# Editing a nanobody against a TerB family protein

The target is a TerB family tellurite resistance protein from a Myxococcales bacterium, possibly a single domain of it: MTDATQSSGGLTPEVIDVFARGLYHLANVDGIDAREERLIQEFLEETGSDLTLEALKGSAFSPVEAAMVLETSHIRRVFVKAAVAMVRADGVYSDAERHAIGELADAFDMSNAEFGDIEQEAARVSLD

The starting design is a 112-residue nanobody: EVQLVESGGGLVQAGGSLRLSCVASGIDVRRSLLAWYRQPPGNERDWVATILAPFTDYADSVKGRFTVSRDNAKNTLYLQMNSLEPEDTATYYCWDDKNDIWGQGTLVTVSS

The predicted pose of the binder on its target:
């Protein structure tokens, strides 16, 4: 933990980084669009991250790494729901996208029932 | 030490609006997953809304009427409540995921 005393009550830069990399790579399964890029850029700006969208394009992402960093069920749930809502933004939720997000849910130790519930909830989310 | 202090509750007529505030210390709201919950009189605490900006999420019962937001400069989380109904009467709490810390709550009473 590089900034524990300065960030002790909030999310670490590592957590924010994994969140951003994950969203990018999940959105990019079928090719990321401008709306998804803007949402990820907004996340980086809102969290005060120095990470750039260009750095995300060159980054890797692993569901196992995400599970090691995103430790609480609440952040895991927010992440999976955000991912589903983001990829559904154009009204298309492809089998490739669902599979990729499903692998993440598996790494998070989410049941199929819980993932299905999150997918239903995400279908009602507006990312305006 | 992490502290969350809610304010802005009060008595409001049905159809009215109210904005709740949650002032945080010991955490940076910009980098936090935060939520609002409410506890109606004699009932369990119910989830209302979550924010990790720009990502937000709402319970079905408040969707379209409530908006969660934050002011990073004031380190404050807000809940804008519109079109209030008597069933919105509750003590409202803000909650920080990382530290599992609750505020002390602010009472909202919606009269018919």

The site combines helical surface with neighboring loops. The binder's CDR2 lies against a hydrophobic patch that includes target Phe19, Leu23 and Phe43. CDR1 reaches target Gly9, Leu11 and the stretch from Glu46 to Gly48, while CDR3 meets target Thr72 and His74. Residues are numbered sequentially along each chain, without an antibody numbering scheme.

All structures and effects described here are computed by a structural model and, however plausible, have not been checked by experiment. Each trial edits the working design, the best one so far, and is compared with it.

## Trial 1: L33Y/D97L

Binder Leu33 in CDR1 rests against target Ile75 and Val78, and Asp97 in CDR3 hydrogen-bonds to target Thr72 and His74. With tyrosine and leucine in their places, predicted binding is greatly reduced. The model finds no reliable arrangement for the complex. Crowding at 33 or lost hydrogen bonds at 97 could be responsible, but the pair cannot separate them.

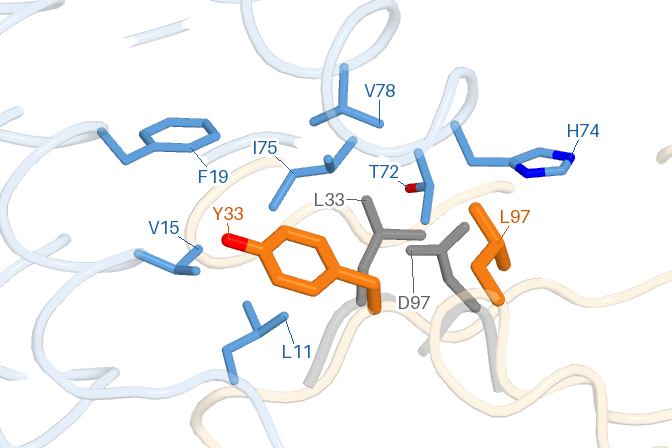
L33Y/D97L is laid onto the earlier pose near target Thr72, His74, Ile75 and Val78, with old side chains gray, new ones orange and target residues blue. Dashes in these pictures mark polar contacts in a single prediction; the text counts only contacts that most of the models share.

## Trial 2: F55L/D97S

Binder Phe55 in CDR2 nestles among target Phe19, Leu23, Phe43 and Ala82. It becomes leucine, while Asp97, the partner of target Thr72 and His74, becomes serine. The calculation strongly disfavors the pair and yields no dependable pose. Leucine may underfill the patch, and serine lacks aspartate's charge and reach, so either could contribute.

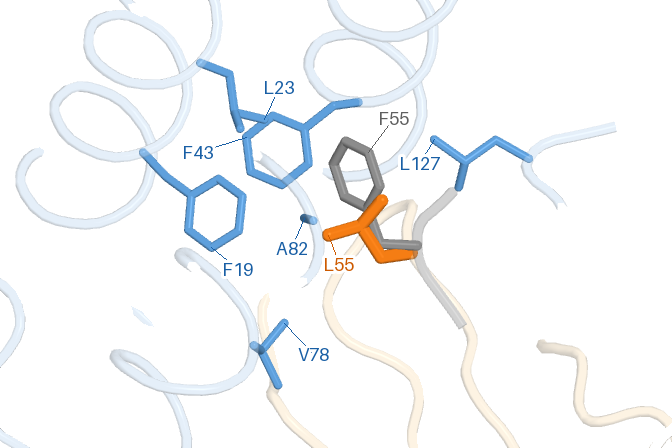
F55L is laid onto the earlier pose among target Phe19, Leu23, Phe43 and Ala82.

## Trial 3: L33F

Binder Leu33, against target Ile75 and Val78, now changes alone to phenylalanine. Predicted binding is essentially unchanged, and leucine stays. The ring keeps target Ile75 and trades Val78 for His74, apparently exchanging one adequate contact for another. Since an aromatic fits here, suspicion in trial 1 shifts toward D97L, though tyrosine's hydroxyl is not cleared.

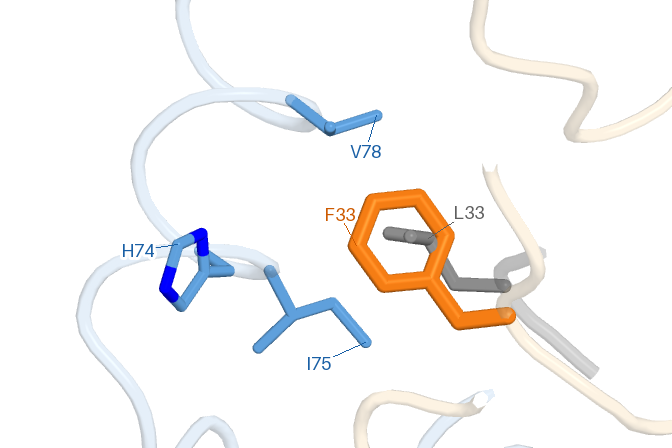
L33F is shown beside target His74, Ile75 and Val78.

## Trial 4: L52N

Asparagine replaces binder Leu52, a CDR2 residue touching target Leu11, Phe19 and Phe43. The result is a large predicted loss, with no trustworthy pose. The two side chains are similar in size, so polarity is the likely problem: an amide gives up water on burial and finds no hydrogen-bond partner among these side chains.

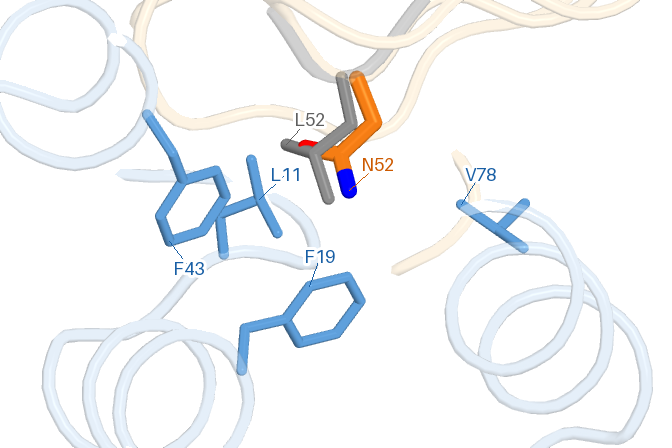
L52N is shown with target Leu11, Phe19, Phe43 and Val78.

## Trial 5: D97Y

Binder Asp97, hydrogen-bonded to target Thr72 and His74, changes alone to tyrosine. This is predicted to destabilize the complex severely, and the binder cannot be placed with confidence. Position 97 therefore matters by itself, probably because a compact carboxylate suits these polar partners in a way a large ring does not.

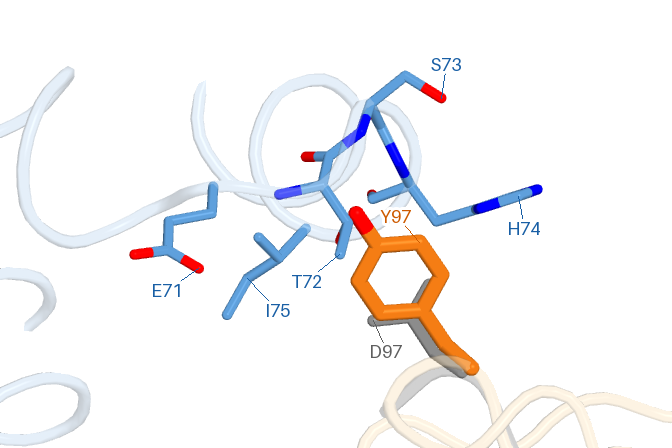
D97Y is laid onto the earlier pose near target Thr72, His74 and Ile75.

## Trial 6: P54Q/K98I

Binder Pro54 in CDR2 lies against target Glu42 and Phe43, while Lys98 in CDR3 only grazes target Gly10. They become glutamine and isoleucine. Predicted binding is improved, and both edits enter the working design.

Gln54 keeps proline's contacts and adds a hydrogen bond to the backbone of target Leu39. Ile98 meets target Leu11, and binder Leu52 gains target Ile75 and Val78. Both the new hydrogen bond and the added nonpolar contact could help, so neither edit can take the credit alone.

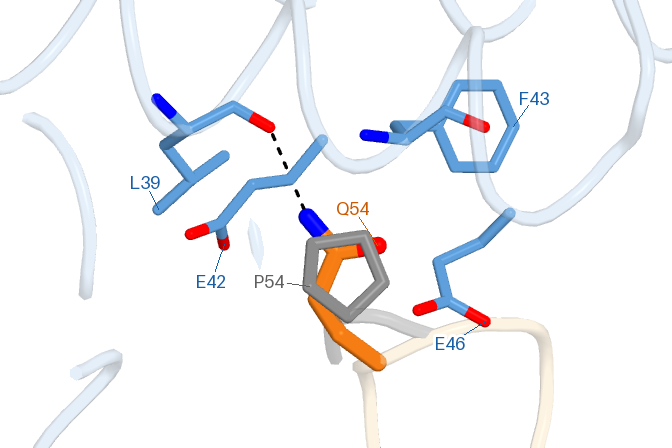
P54Q is shown with target Leu39, Glu42, Phe43 and Glu46.

## Trial 7: D97W

In the working design, binder Asp97 touches and hydrogen-bonds to target Thr72. Tryptophan in its place comes out behind in the prediction and is dropped. The indole still touches Thr72 but makes no hydrogen bond to it, and binder Phe55 loses contact with target Leu39. As with tyrosine, bulk seems a poor substitute for a small polar group.

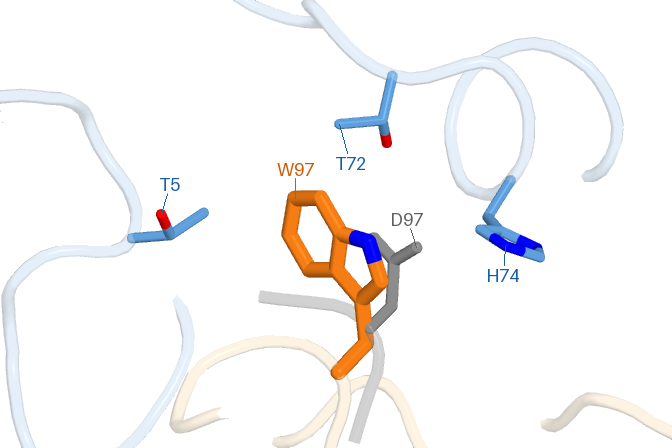
D97W is shown near target Thr5, Thr72 and His74.

## Trial 8: R30N

Binder Arg30 in CDR1 leans on target Glu46 and hydrogen-bonds to the backbone of Glu45. Shortening it to asparagine makes no real difference to predicted binding, so arginine remains. Asn30 still touches target Glu46 and bonds to that residue's backbone instead. A polar group that reaches the backbone seems sufficient, even without a positive charge.

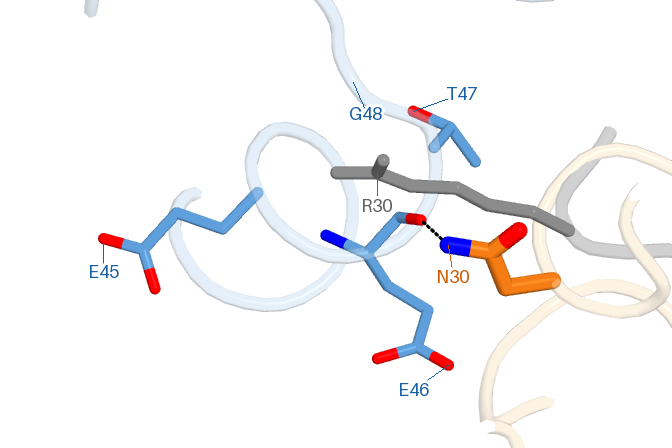
R30N is shown beside target Glu45, Glu46, Thr47 and Gly48.

## Trial 9: L52P

Binder Leu52, now surrounded by target Leu11, Phe19, Ile75 and Val78, becomes proline. The variant falls far behind in the prediction and has no credible pose. Proline is largely nonpolar, but it is short and restricts the backbone. Taken with L52N, this suggests the position needs both hydrophobicity and leucine's reach.

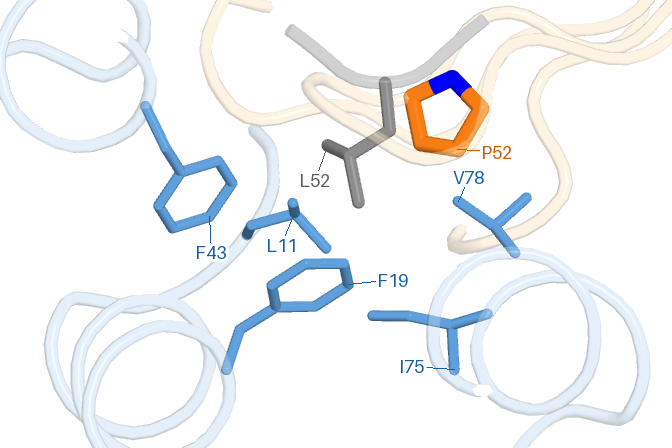
L52P is laid onto the earlier pose among target Leu11, Phe19, Phe43, Ile75 and Val78.

## Trial 10: R31K

Binder Arg31 in CDR1 touches target Thr47 and shares a backbone-to-backbone hydrogen bond with target Leu11. Lysine leaves predicted binding about level and is not adopted. Both interactions survive, plausibly because the main chain is the same and lysine offers a similar long, flexible side chain.

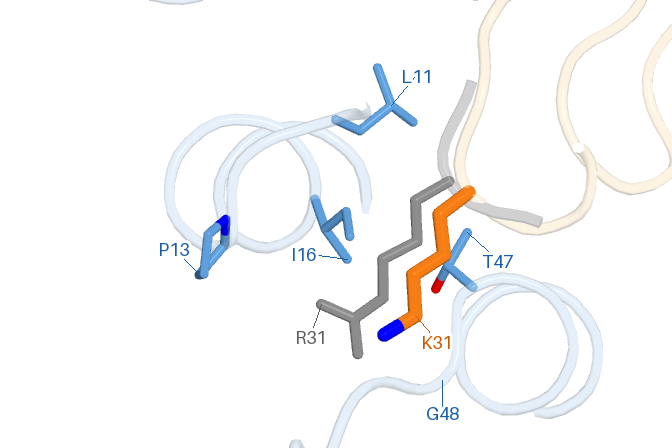
R31K is shown with target Leu11, Ile16, Thr47 and Gly48.

## Trial 11: D57E

Binder Asp57 in CDR2 forms salt bridges with target Arg77 and Lys81, close to the like charge of Glu121. Lengthening it to glutamate is disfavored by the calculation. Glu57 touches target Lys81 but loses the salt bridges and remains near Glu121. The extra methylene probably carries the charge out of position, keeping the repulsion while giving up the attraction.

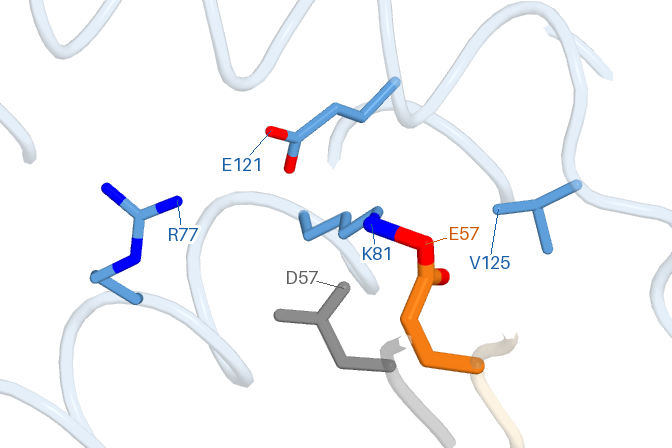
D57E is shown among target Arg77, Lys81, Glu121 and Val125.

## Trial 12: I98Y

Binder Ile98, which contacts target Leu11, becomes tyrosine. The edit brings a predicted gain and joins the working design. Tyr98 spreads across target Gly10, Leu11 and Thr12. Its broad, flat ring likely covers this loop more fully than a branched aliphatic side chain can.

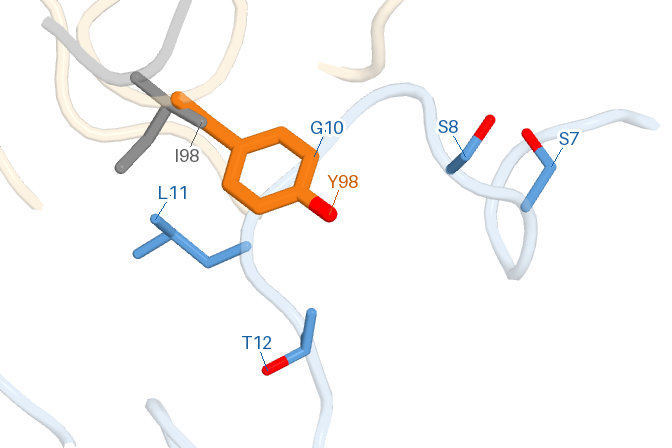
I98Y is shown beside target Gly10, Leu11 and Thr12.

## Trial 13: L33T

Threonine replaces binder Leu33, which at this stage rests on target His74 and Ile75. The prediction shows neither gain nor loss, and leucine is retained. Thr33 keeps target Ile75 and makes a backbone hydrogen bond with Gly9. Binder Gly26 and Ile27 pick up target Gln6 and Ser7, while Leu52 loses target Phe43. These changes may roughly cancel.

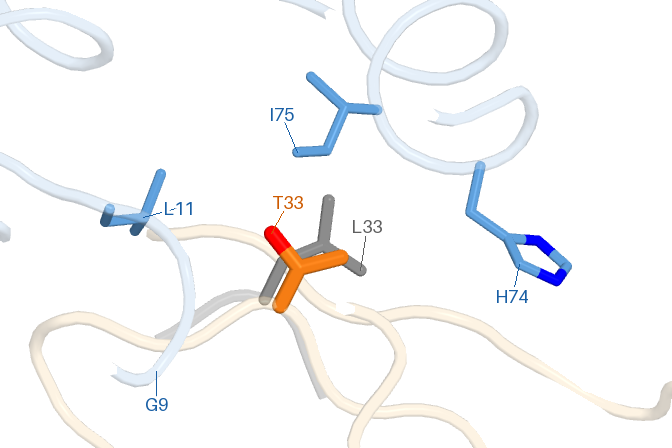
L33T is shown with target Gly9, Leu11, His74 and Ile75.

## Trial 14: S32V/T50K

Binder Ser32 in CDR1 brushes target Gly10 and Leu11, and Thr50 in CDR2 sits against target Val78. Changing them to valine and lysine sharply reduces predicted binding, and neither is kept. Val32 only skims target Leu11. Lys50 hydrogen-bonds to target His74 but leaves Val78 and approaches the positive Arg77. Repulsion is a plausible cause, although S32V may share the blame.

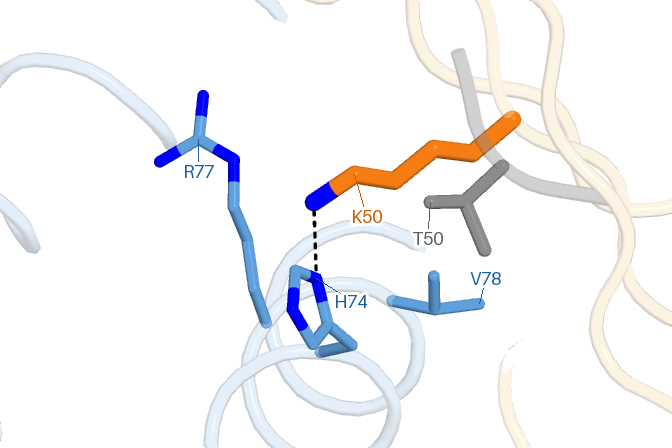
T50K is shown near target His74, Arg77 and Val78.

## Trial 15: A53K

Binder Ala53 in CDR2, tucked against target Phe43, becomes lysine. The calculation disfavors this by a wide margin. Lys53 keeps Phe43 and even forms a salt bridge with target Glu46, but the pose shifts and binder Arg30 loses its hold on target Glu45 and Glu46. Accommodating the long side chain seems to cost more than the salt bridge returns.

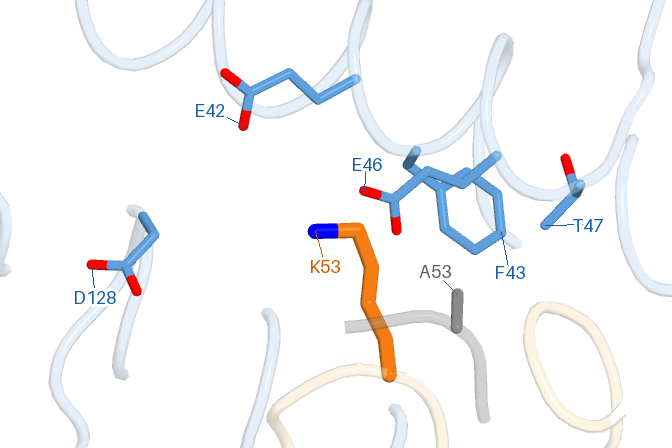
A53K is shown with target Glu42, Phe43, Glu46 and Thr47.

## Trial 16: G26T

Binder Gly26 in CDR1 makes only glancing contact with target Gly9. With threonine there, predicted binding stays much the same, and the working design keeps glycine. Thr26 merely brushes target Ser8 and Gly9, so the position is probably too peripheral for this change to matter.

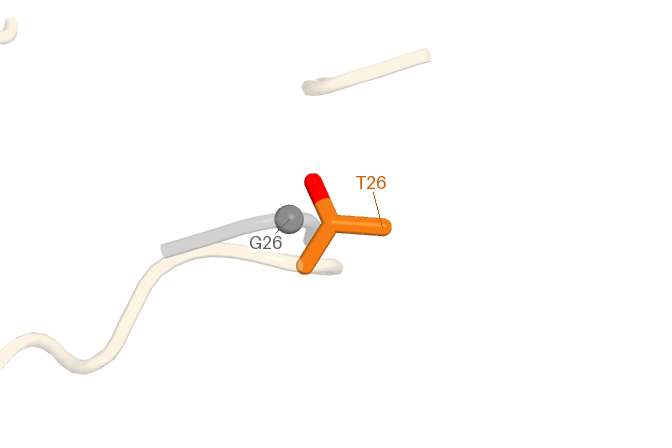
G26T is shown with no target residue close enough to be drawn.

## Trial 17: V29L

Binder Val29 in CDR1 has no consistent contact with the target. Replacing it with leucine is predicted to stabilize the complex, and the edit is carried forward.

Leu29 makes no lasting target contact either, but the pose shifts. Binder Arg31 gains a hydrogen bond to the backbone of target Gly48 and Asp57 gains target Val78, while Arg30 and Arg31 give up bonds to the target backbone at Glu45, Glu46 and Leu11. The contacts do not clearly explain the gain, though leucine may alter how CDR1 sits.

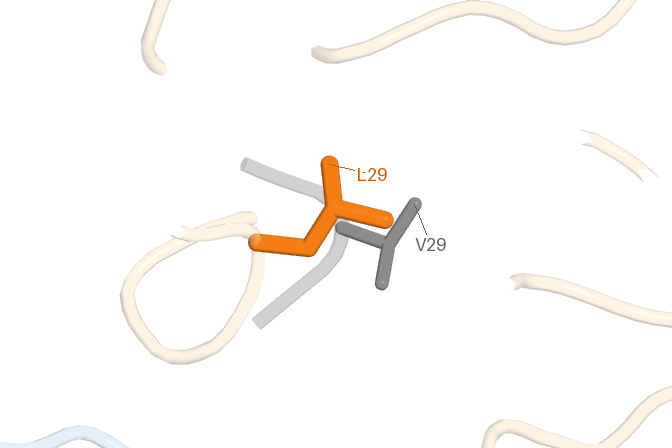
V29L is shown, with no target residue near enough to appear.

## Trial 18: Y98D

Binder Tyr98, lying over target Leu11 and Thr12, becomes aspartate. Predicted binding drops steeply, so tyrosine stays. Asp98 touches target Gly10 and hydrogen-bonds to the backbone of Leu11, while binder Leu52 loses target Phe43. A small charged group apparently cannot replace the ring's coverage, consistent with tyrosine's earlier advantage over isoleucine.

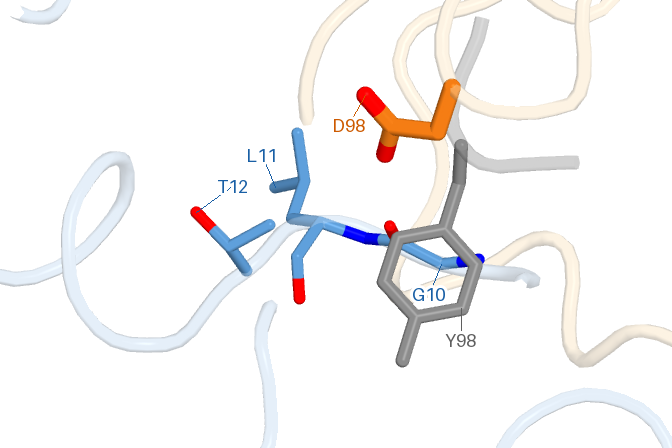
Y98D is shown near target Gly10, Leu11 and Thr12, with the old binder laid onto the new pose.

## The final design

The best design overall carries V29L/P54Q/K98Y. It comes out far ahead of the start in the prediction, with a confidently modelled interface.

Its sequence is: EVQLVESGGGLVQAGGSLRLSCVASGIDLRRSLLAWYRQPPGNERDWVATILAQFTDYADSVKGRFTVSRDNAKNTLYLQMNSLEPEDTATYYCWDDYNDIWGQGTLVTVSS

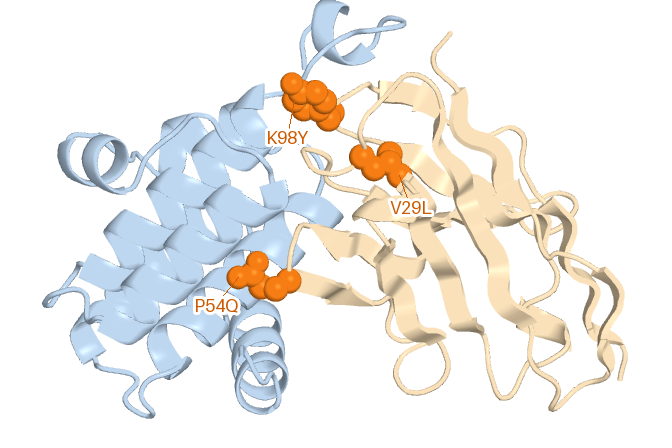
The final complex is shown with the target pale blue, the binder pale orange and side chains that differ from the start as orange spheres.

## What this target wants from a binder

The predictions favor a hydrophobic CDR2 core, with binder Leu52 against target Phe19 and Phe43, and Phe55 against target Leu23, Phe43, Ala82 and Leu127. Asparagine and proline at 52 are strongly disfavored, as is lysine in place of the small Ala53. Phe55 and Thr50 are changed only in losing pairs, so keeping them is prudent but less firmly supported.

Around that core, the calculation favors an aromatic side chain at binder 98, covering target Leu11 and Thr12, and strongly disfavors aspartate there. At 57 it prefers aspartate to glutamate for bridging target Arg77 and Lys81. Asp97 is also best left alone: every variant replacing it falls behind, although its final contact is with target Ile75 and the early hydrogen bonds may not be the whole reason.

Leu29 is favored, apparently indirectly. Gln54 is supported only as part of a pair, and its hydrogen bond to target Leu39 does not persist in the final interface. Binder positions 26, 30, 31 and 33 tolerate the single edits tried. Elsewhere, the predictions argue against giving up a well-fitted side chain for a new hydrogen bond or salt bridge, since the variants with Lys50, Lys53 and Asp98 each gain one and still fall far behind.